Stepwise mutation of a nanobody against a DUF982 domain-containing protein

The target was a DUF982 domain-containing protein, possibly a single domain of it, with the sequence: MKRNTLRPFPAVTLVMGENGGTRRVNSVHQVAELLLEHWPVANGEDYVAAVRICLEAMLGAVPAEAVREALIKAAREAGISVMQ

The starting nanobody, numbered sequentially along its chain, was: QWQLVESGGGLVQAGGSLRLSCTASGFTFGIILRGWYRQTAGNEREWVALISRRGRTIYADSVKGRFTISRDNAKNTVYLQMNSLKPEDTAVYYCTALAGIGRGIGELYWGQGTPVTVSS

Co-folded model of the target and the binder:
């Protein structure tokens, strides 16, 4: 079973979708899927960094908490509200 | 059983071009990201170019404008067109695939690698 990179981190809730829907993520794999399958933009510097950091976390090179912070930066870049 | 098979590596002079191919087979689960990493002697693998299932592409700064990732879904193959090659691009190039959420052990899957040497 995968190690610390699969551990939940404190959840991040993003306002995504035309009707103000939300998505809640708390693990590296959930963030990767959100960025790769559901993100509105694919060419921002913070988006690219977040994808890279997800992959580095999966390889064990950075802690999962770094993924959480990278997601928040990518959300701000994309104009996505982070709840709280 | 899954396979990722790379081809197209070799020796090329600086300024030249190579095209790498990676064919995937035997995956029984969804692959959300395909791409290329490379490894130079004495260093960790570094990402080069990635293409998502939705067709979005991402490049490392060191290759942006010189390398292009593309795919042929009918052949289950991803390509890396490498132009304006520099000696610094010398590495073993690894094809990779990332499974979606809830998939098996080892979130990233790797090919065996194809060596590329760029001589001056």
């Amino acid at each position: 079973m995968k190690r610390n990179t699969l551990r939940p981190f404190p959840a991040v809730t993003l306002v995504m979708g035309e009707n103000g829907g939300t998505r809640r993520v708390n693990s590296v794999h959930q963030v990767a899927e959100l960025l790769l399958e559901h993100w509105p933009v694919a060419n921002g510097e913070d988006y690219v960094a977040a994808v890279r950091i997800c992959l580095e976390a999966m390889l064990g090179a950075v802690p999962a908490e770094a993924v959480r912070e990278a997601l928040i930066k990518a959300a701000r870049e994309a104009g996505i509200s982070v709840m709280q | 059983q899954w396979q990722l098979v790379e081809s197209g590596g070799g020796l090329v002079q600086a300024g030249g071009s190579l095209r790498l191919s990676c064919t995937a087979s035997g995956f029984t689960f969804g692959i959300i990201l395909r791409g290329w990493y490379r490894q130079t002697a004495g260093n960790e693998r570094e990402w080069v170019a990635l293409i998502s299932r939705r067709g979005r592409t991402i490049y490392a700064d060191s290759v942006k404008g010189r390398f292009t990732i593309s795919r042929d879904n009918a052949k289950n193959t991803v390509y890396l067109q490498m132009n304006s090659l520099k000696p610094e691009d010398t590495a073993v190039y690894y094809c990779t695939a990332l499974a979606g959420i809830g998939r098996g052990i080892g979130e990233l899957y790797w090919g065996q690698g194809t060596p590329v040497t760029v001589s001056s």

All structures and effects on binding described here came from computed models of the complex, and none was measured.

Step 1 introduced S52→I/L98→P/I101→R into the nanobody. Originally, S52 grazed target L36, L98 rested on target M58, and I101 lay against target H29, Q30 and E33, its backbone hydrogen-bonding to the last. Predicted affinity was lower. In a shifted pose, I52 and P98 both met target L36, but R101 had no stable partner and binder R53 lost its salt bridge to target E37. These losses may have outweighed the new packing.

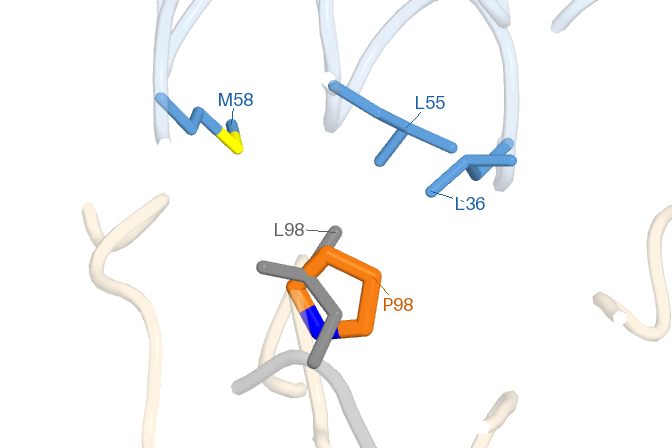
L98→P near target L36, L55 and M58, with the old side chain in gray, the new one in orange and target residues in blue. Throughout, dashed lines are the polar contacts of just the one model drawn; only those that persist from model to model count as bonds in the text.

Step 2 tested S52→T/G100→Y/E107→Q. Binder S52 and G100 had only brushed target L36 and E33, respectively, whereas E107 hydrogen-bonded to target H29. The mutations were predicted to impair binding. Y100 took over the bond to target H29 and Q107 disengaged, but the nanobody shifted. Binder I32 and L33 both left target L36, a loss of hydrophobic contact that T52 packing there apparently did not offset.

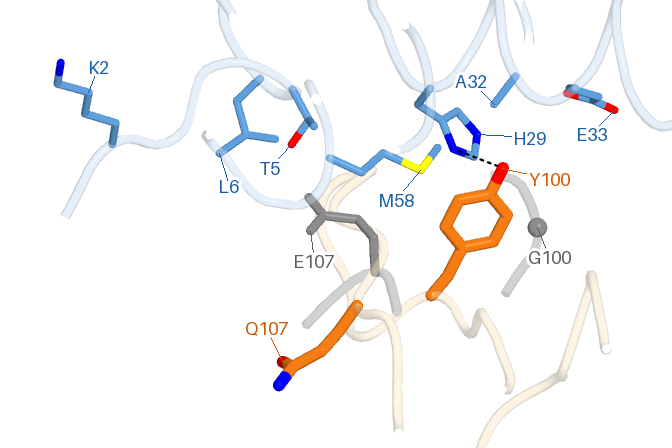
E107→Q and G100→Y near target H29, E33 and M58.

In step 3, I32→F/L33→V/L98→F altered three aliphatic residues: I32 touched target E33, L36 and E37, L33 spanned target L36 and L55, and L98 met target M58. The combination was expected to reduce affinity greatly. F98 kept its partner, but F32 only skimmed target E37 and the shorter V33 no longer reached target L55, suggesting that shape mattered as well as hydrophobicity.

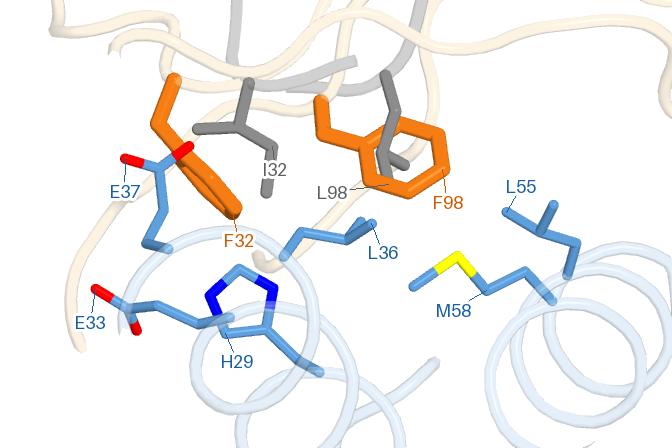
L98→F and I32→F near target E33, L36, E37 and M58.

Step 4 combined L50→E/R56→M/G106→W. L50 had leaned on target L55, R56 had contacted target A42 and hydrogen-bonded to the target W39 backbone, and G106 had no consistent partner. Predicted affinity was far lower. The variant could not be placed reliably on the target, leaving no contacts to interpret, although a carboxylate beside a leucine was one plausible cost.

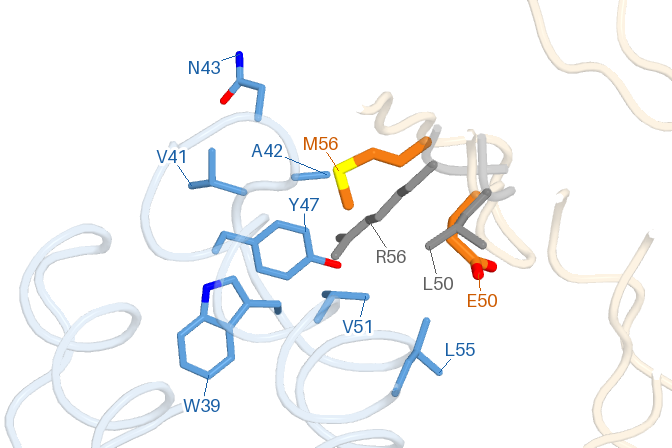
R56→M and L50→E, overlaid on the earlier pose, near target W39, A42 and L55.

Step 5 made R54→Y/I58→T/E107→Y. Beforehand, R54 hydrogen-bonded to the target E37 backbone, I58 covered target V48 and V51, and E107 engaged target H29. The set was predicted to be deleterious. Y54 lacked the hydrogen bond, T58 scarcely reached target V48, and Y107 lay along target K2, R3 and N4 in a displaced pose. Contacts with the target's N-terminus seemed a poor exchange for those with its helices.

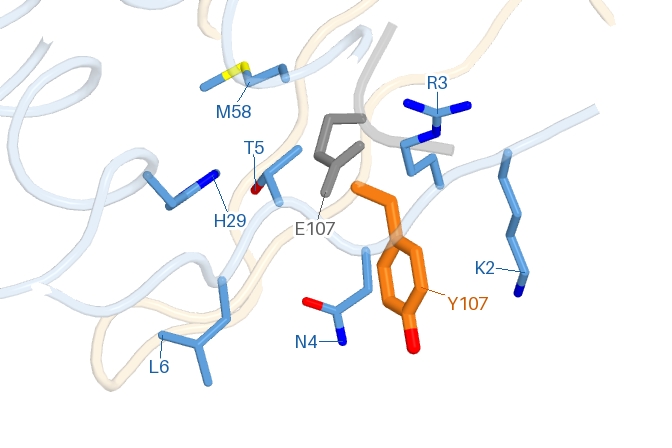
E107→Y near target K2, R3, N4 and H29.

In step 6, S52→G/R53→K/E107→R replaced a light contact with target L36, the salt bridge to target E37 and the hydrogen bond to target H29, respectively. This was expected to reduce affinity. K53 paired with target E33 instead, and R107 merely grazed the target's N-terminal segment. The accompanying shift drew binder I32 off target L36 and E37, which may have contributed.

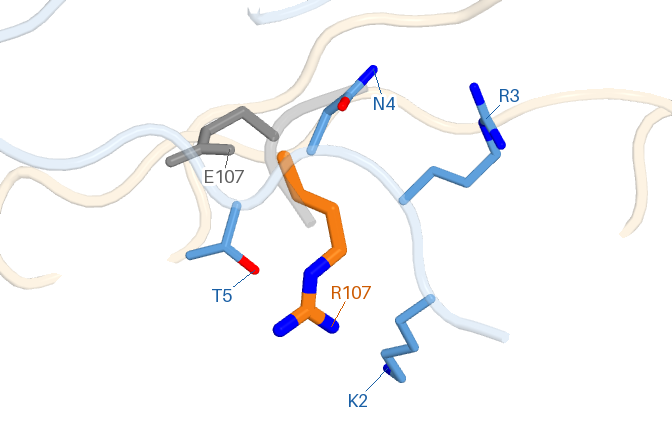
E107→R near target K2, R3, N4 and T5, with the earlier binder overlaid on the new pose.

Step 7 tested L98→Y alone, at the CDR3 position touching target M58. It was predicted to be neutral and was not retained. Y98 kept that contact, reached target A32 and hydrogen-bonded to target H29, while binder I101 lost target H29, Q30 and its backbone bond to target E33. Gain and loss probably cancelled.

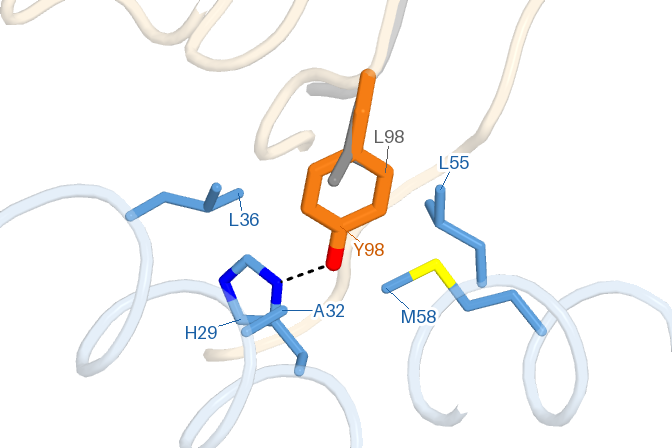
L98→Y near target H29, A32 and M58.

Step 8 introduced L33→R/R54→K/L108→K. L33 had sat against target L36 and L55, R54 against target E37, and L108 against target L55 and L59. The mutations were predicted to impair binding severely. No dependable pose emerged, possibly because two charged side chains would have had to shed water to lie against the target's leucines.

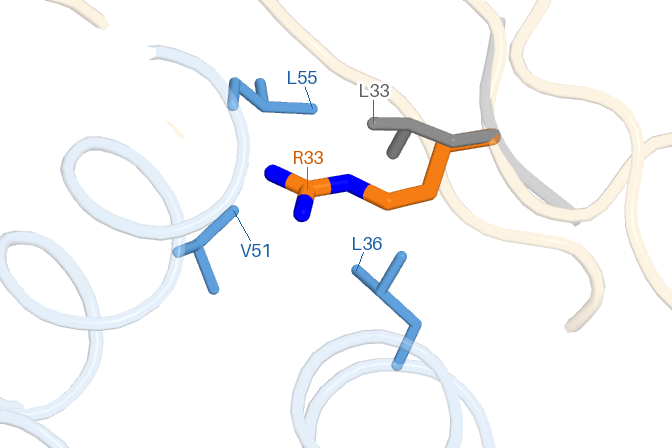
L33→R, overlaid on the earlier pose, near target L36, V51 and L55.

Step 9 made R56→N in CDR2, where the arginine touched target A42 and hydrogen-bonded to the target W39 backbone. Predicted affinity was higher, and this variant replaced the starting design as the parent sequence. N56 still touched target A42, while binder R54 now supplied the bond to target W39. The shorter, neutral side chain may have made room for the nearby arginine and eased the crowding of positive charge in the loop.

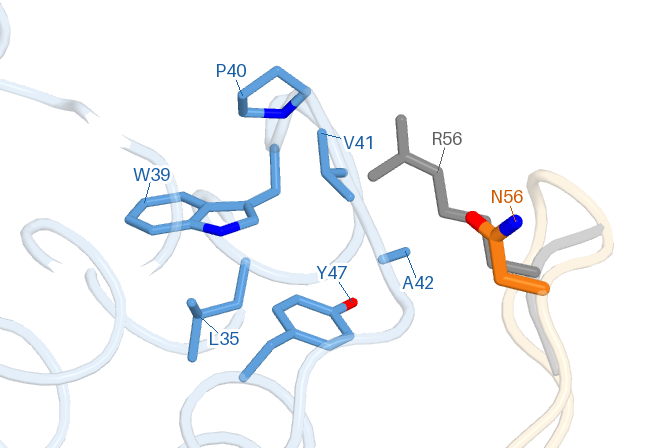
R56→N near target W39, A42 and Y47.

Step 10 applied L33→I/R54→E/L98→I to the new parent sequence. There, L33 touched target L36 and L55, R54 hydrogen-bonded to the backbone of target L36 and W39, and L98 met target M58. The set was predicted to be strongly deleterious. The nanobody adopted a different pose, with I33 on target V48 and V51, E54 on target N43, and I98 on target V51 and L55. Glutamate cannot donate arginine's hydrogen bonds and may have been repelled by target E37, though its effect was not isolated.

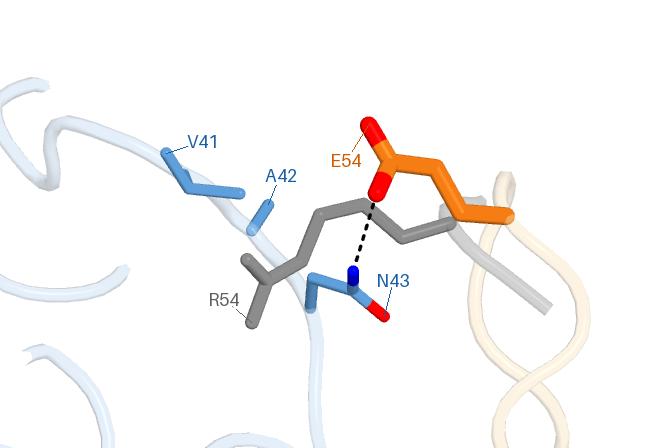
R54→E near target V41, A42 and N43, with the earlier binder overlaid on the new pose.

Step 11 tested L33→T/I101→V/G106→E. L33 had bridged target L36 and L55, I101 had covered target H29, Q30 and E33, and the G106 backbone had bonded to target H29. Predicted affinity was much lower. E106 formed hydrogen bonds with target L6 and S27 through Q30, but the pose moved, V101 disengaged, and neither T33 nor binder L108 reached target L55. The added polar contacts apparently could not replace the hydrophobic ones.

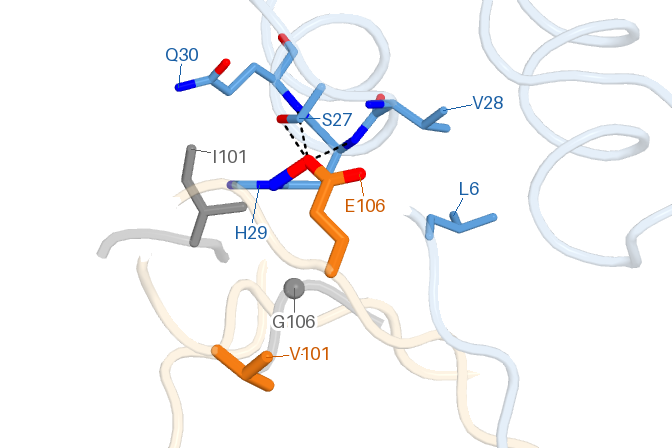
G106→E and I101→V near target L6, S27, H29 and Q30, with the earlier binder overlaid on the new pose.

In step 12, R53→K/R54→N/E107→R changed both arginines engaging target E37 and a glutamate that now only brushed target H29. These mutations were expected to reduce affinity sharply. K53 again paired with target E33, N54 bonded to target E37 but not W39, and R107 met target N4. Binder I32 lost target L36 and binder L33 lost target L55, so the shifted pose probably compromised the hydrophobic center.

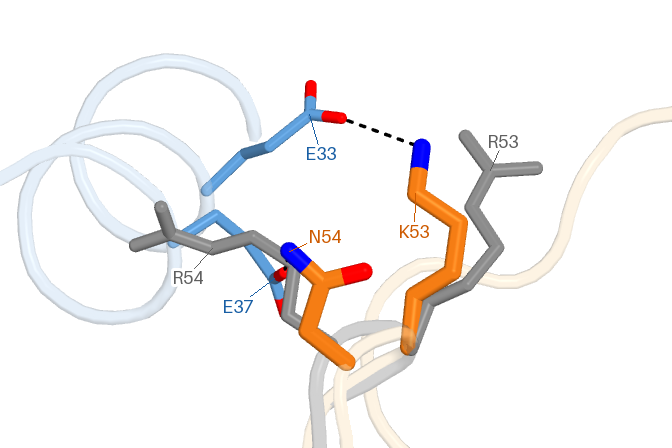
R54→N and R53→K near target E33 and E37, with the earlier binder overlaid on the new pose.

Step 13 combined I32→D/L33→F/R53→G. I32 had contacted target E33, L36 and E37, L33 had contacted target L36 and L55, and R53 had paired with target E37. Binding was predicted to be greatly impaired. F33 retained both leucine contacts, but G53 offered no salt bridge and D32 sat close to target E37, likely turning attraction into repulsion.

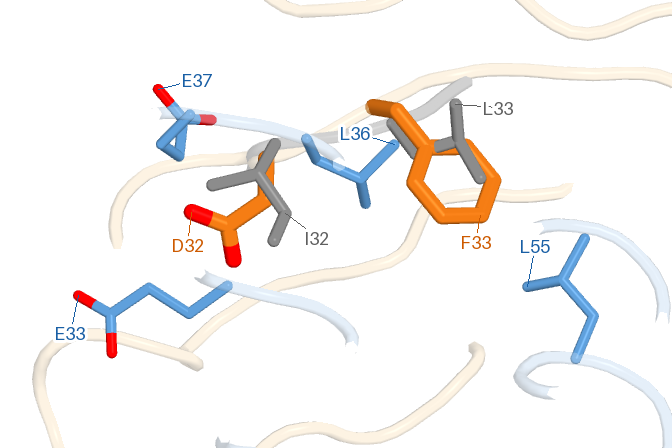
L33→F and I32→D near target E33, L36, E37 and L55.

Step 14 made I58→L, at the residue lying over target V48 and V51. Predicted affinity was essentially unchanged, and the parent sequence was kept. L58 touched the same two valines, suggesting that this patch accepted either isomer.

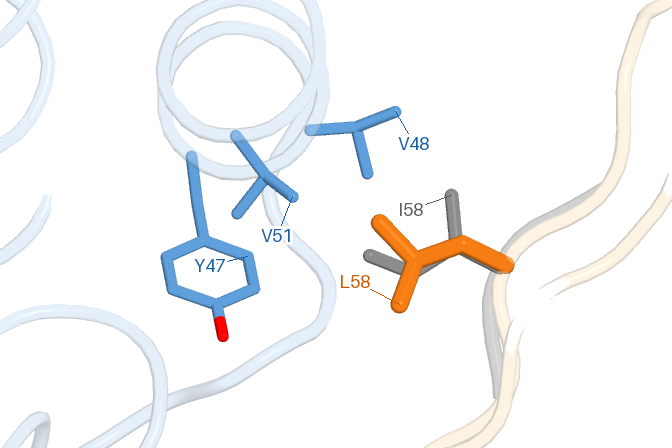
I58→L near target Y47, V48 and V51.

Step 15 examined L33→W, at the CDR1 leucine spanning target L36 and L55. The mutation was predicted to be highly deleterious. W33 touched both residues, but binder I32 lost target L36, binder L108 lost target L55, and binder I101 lost its backbone bond to target E33. The bulky indole seemed to hold its neighbors away from the surface.

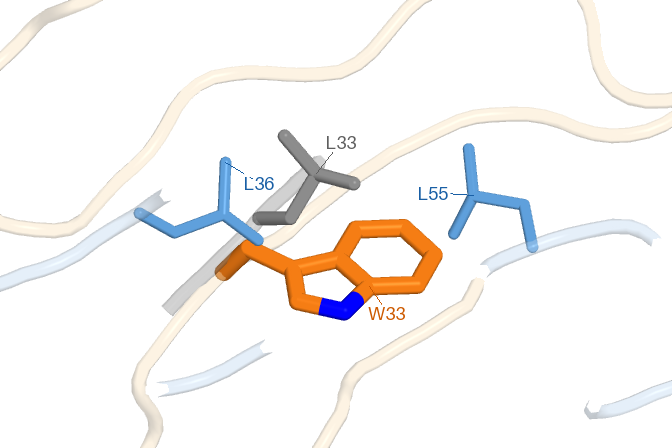
L33→W near target L36 and L55.

Step 16 introduced F29→I/I58→L/G106→Y. Binder F29 had no persistent target contact, I58 lay on target V48 and V51, and the G106 backbone bonded to target H29. The combination was expected to enhance affinity and became the parent sequence. I29 remained out of contact, L58 kept both valines, and Y106 preserved the backbone bond while adding packing against target E33. Binder L50 lost target L55, and binder I101 lost target H29 and Q30. Since I58→L alone had been neutral, the tyrosine was a plausible contributor, but its effect was not separated from the others.

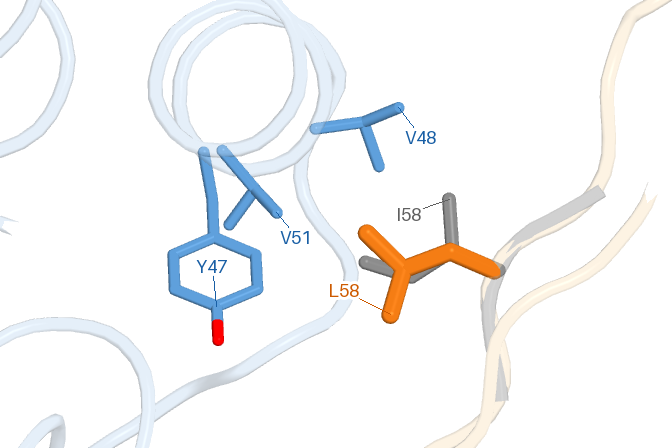
I58→L beside target Y47, V48 and V51.

Step 17 tested I105→K on this background, in which I105 touched target L6. No appreciable change in affinity was predicted, and the mutation was not carried forward. K105 and binder Y106 both settled against target H29, perhaps compensating for the lost leucine contact.

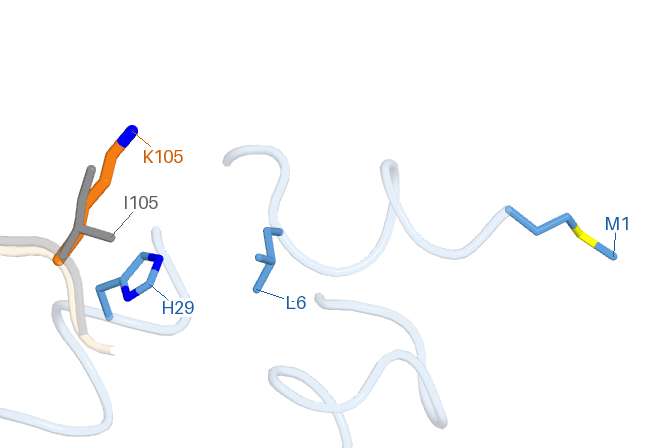
I105→K near target M1, L6 and H29.

In step 18, I32→Y replaced the isoleucine resting on target L36 and E37. Predicted affinity was far lower. Y32 kept only target E37. Phenylalanine and aspartate here had also lost target L36, consistent with a need for a compact aliphatic side chain.

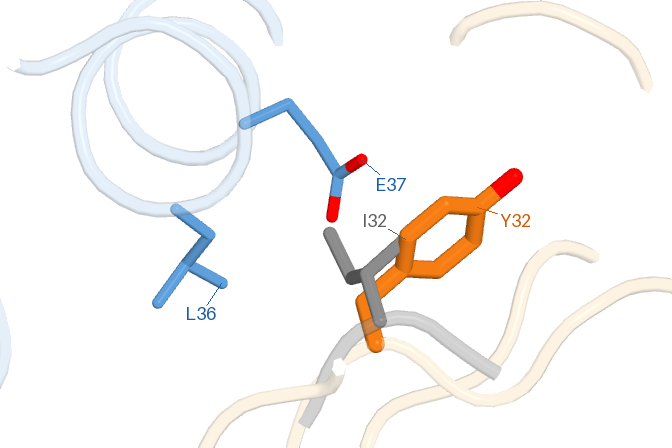
I32→Y near target L36 and E37.

Step 19 combined L33→M/G104→Y/Y106→T. L33 had touched target L36 and L55, G104 had grazed target H29, and Y106 had engaged target H29 and E33. The mutations were predicted to impair binding markedly. Y104 found no lasting partner, T106 made only glancing contacts, and both M33 and binder L108 lost target L55. Weakening at either the leucine patch or the CDR3 contact could have been responsible.

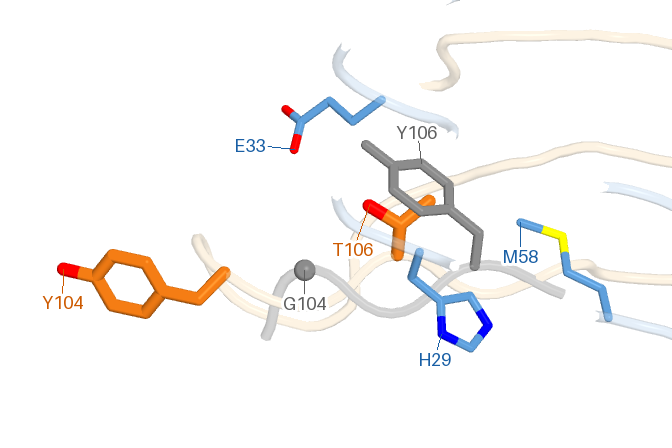
Y106→T and G104→Y near target H29, E33 and M58.

The best design overall arose in step 16, carried F29→I/R56→N/I58→L/G106→Y, and had a confidently modelled interface with far higher predicted affinity than the start. Its sequence was: QWQLVESGGGLVQAGGSLRLSCTASGFTIGIILRGWYRQTAGNEREWVALISRRGNTLYADSVKGRFTISRDNAKNTVYLQMNSLKPEDTAVYYCTALAGIGRGIYELYWGQGTPVTVSS

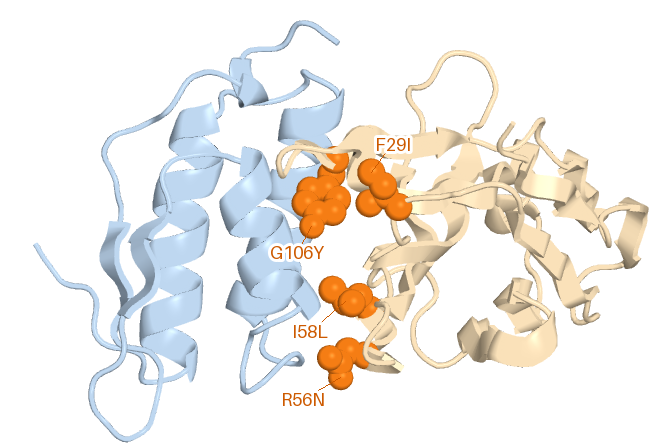
The whole final complex, with the target in pale blue, the binder in pale orange and side chains that differ from the start as orange spheres.

Taken together, the predictions favored closely fitted hydrophobic coverage of the target's helices. Binder I32 and L33 covered target L36, binder L33 and L108 covered target L55, and binder L108 and W110 covered target L59, while binder W47 lay on target V48 and R52. Binder position 58 accepted isoleucine or leucine against target V48 and V51, and position 98 accepted leucine or tyrosine against target M58. Around this center, the favored binder had R53 paired with target E37, R54 bonded to the target backbone, a small neutral N56 beside target A42 and, less certainly, an aromatic Y106 against target E33.

The predictions most clearly disfavored large aromatics at binder positions 32 and 33, and every variant that replaced binder L33 fared far worse. Combined mutations also argued, less directly, against charges facing the target's leucines, acidic residues near target E37, replacement of binder R53 or R54, and peripheral contacts gained at the expense of packing on target L36 and L55.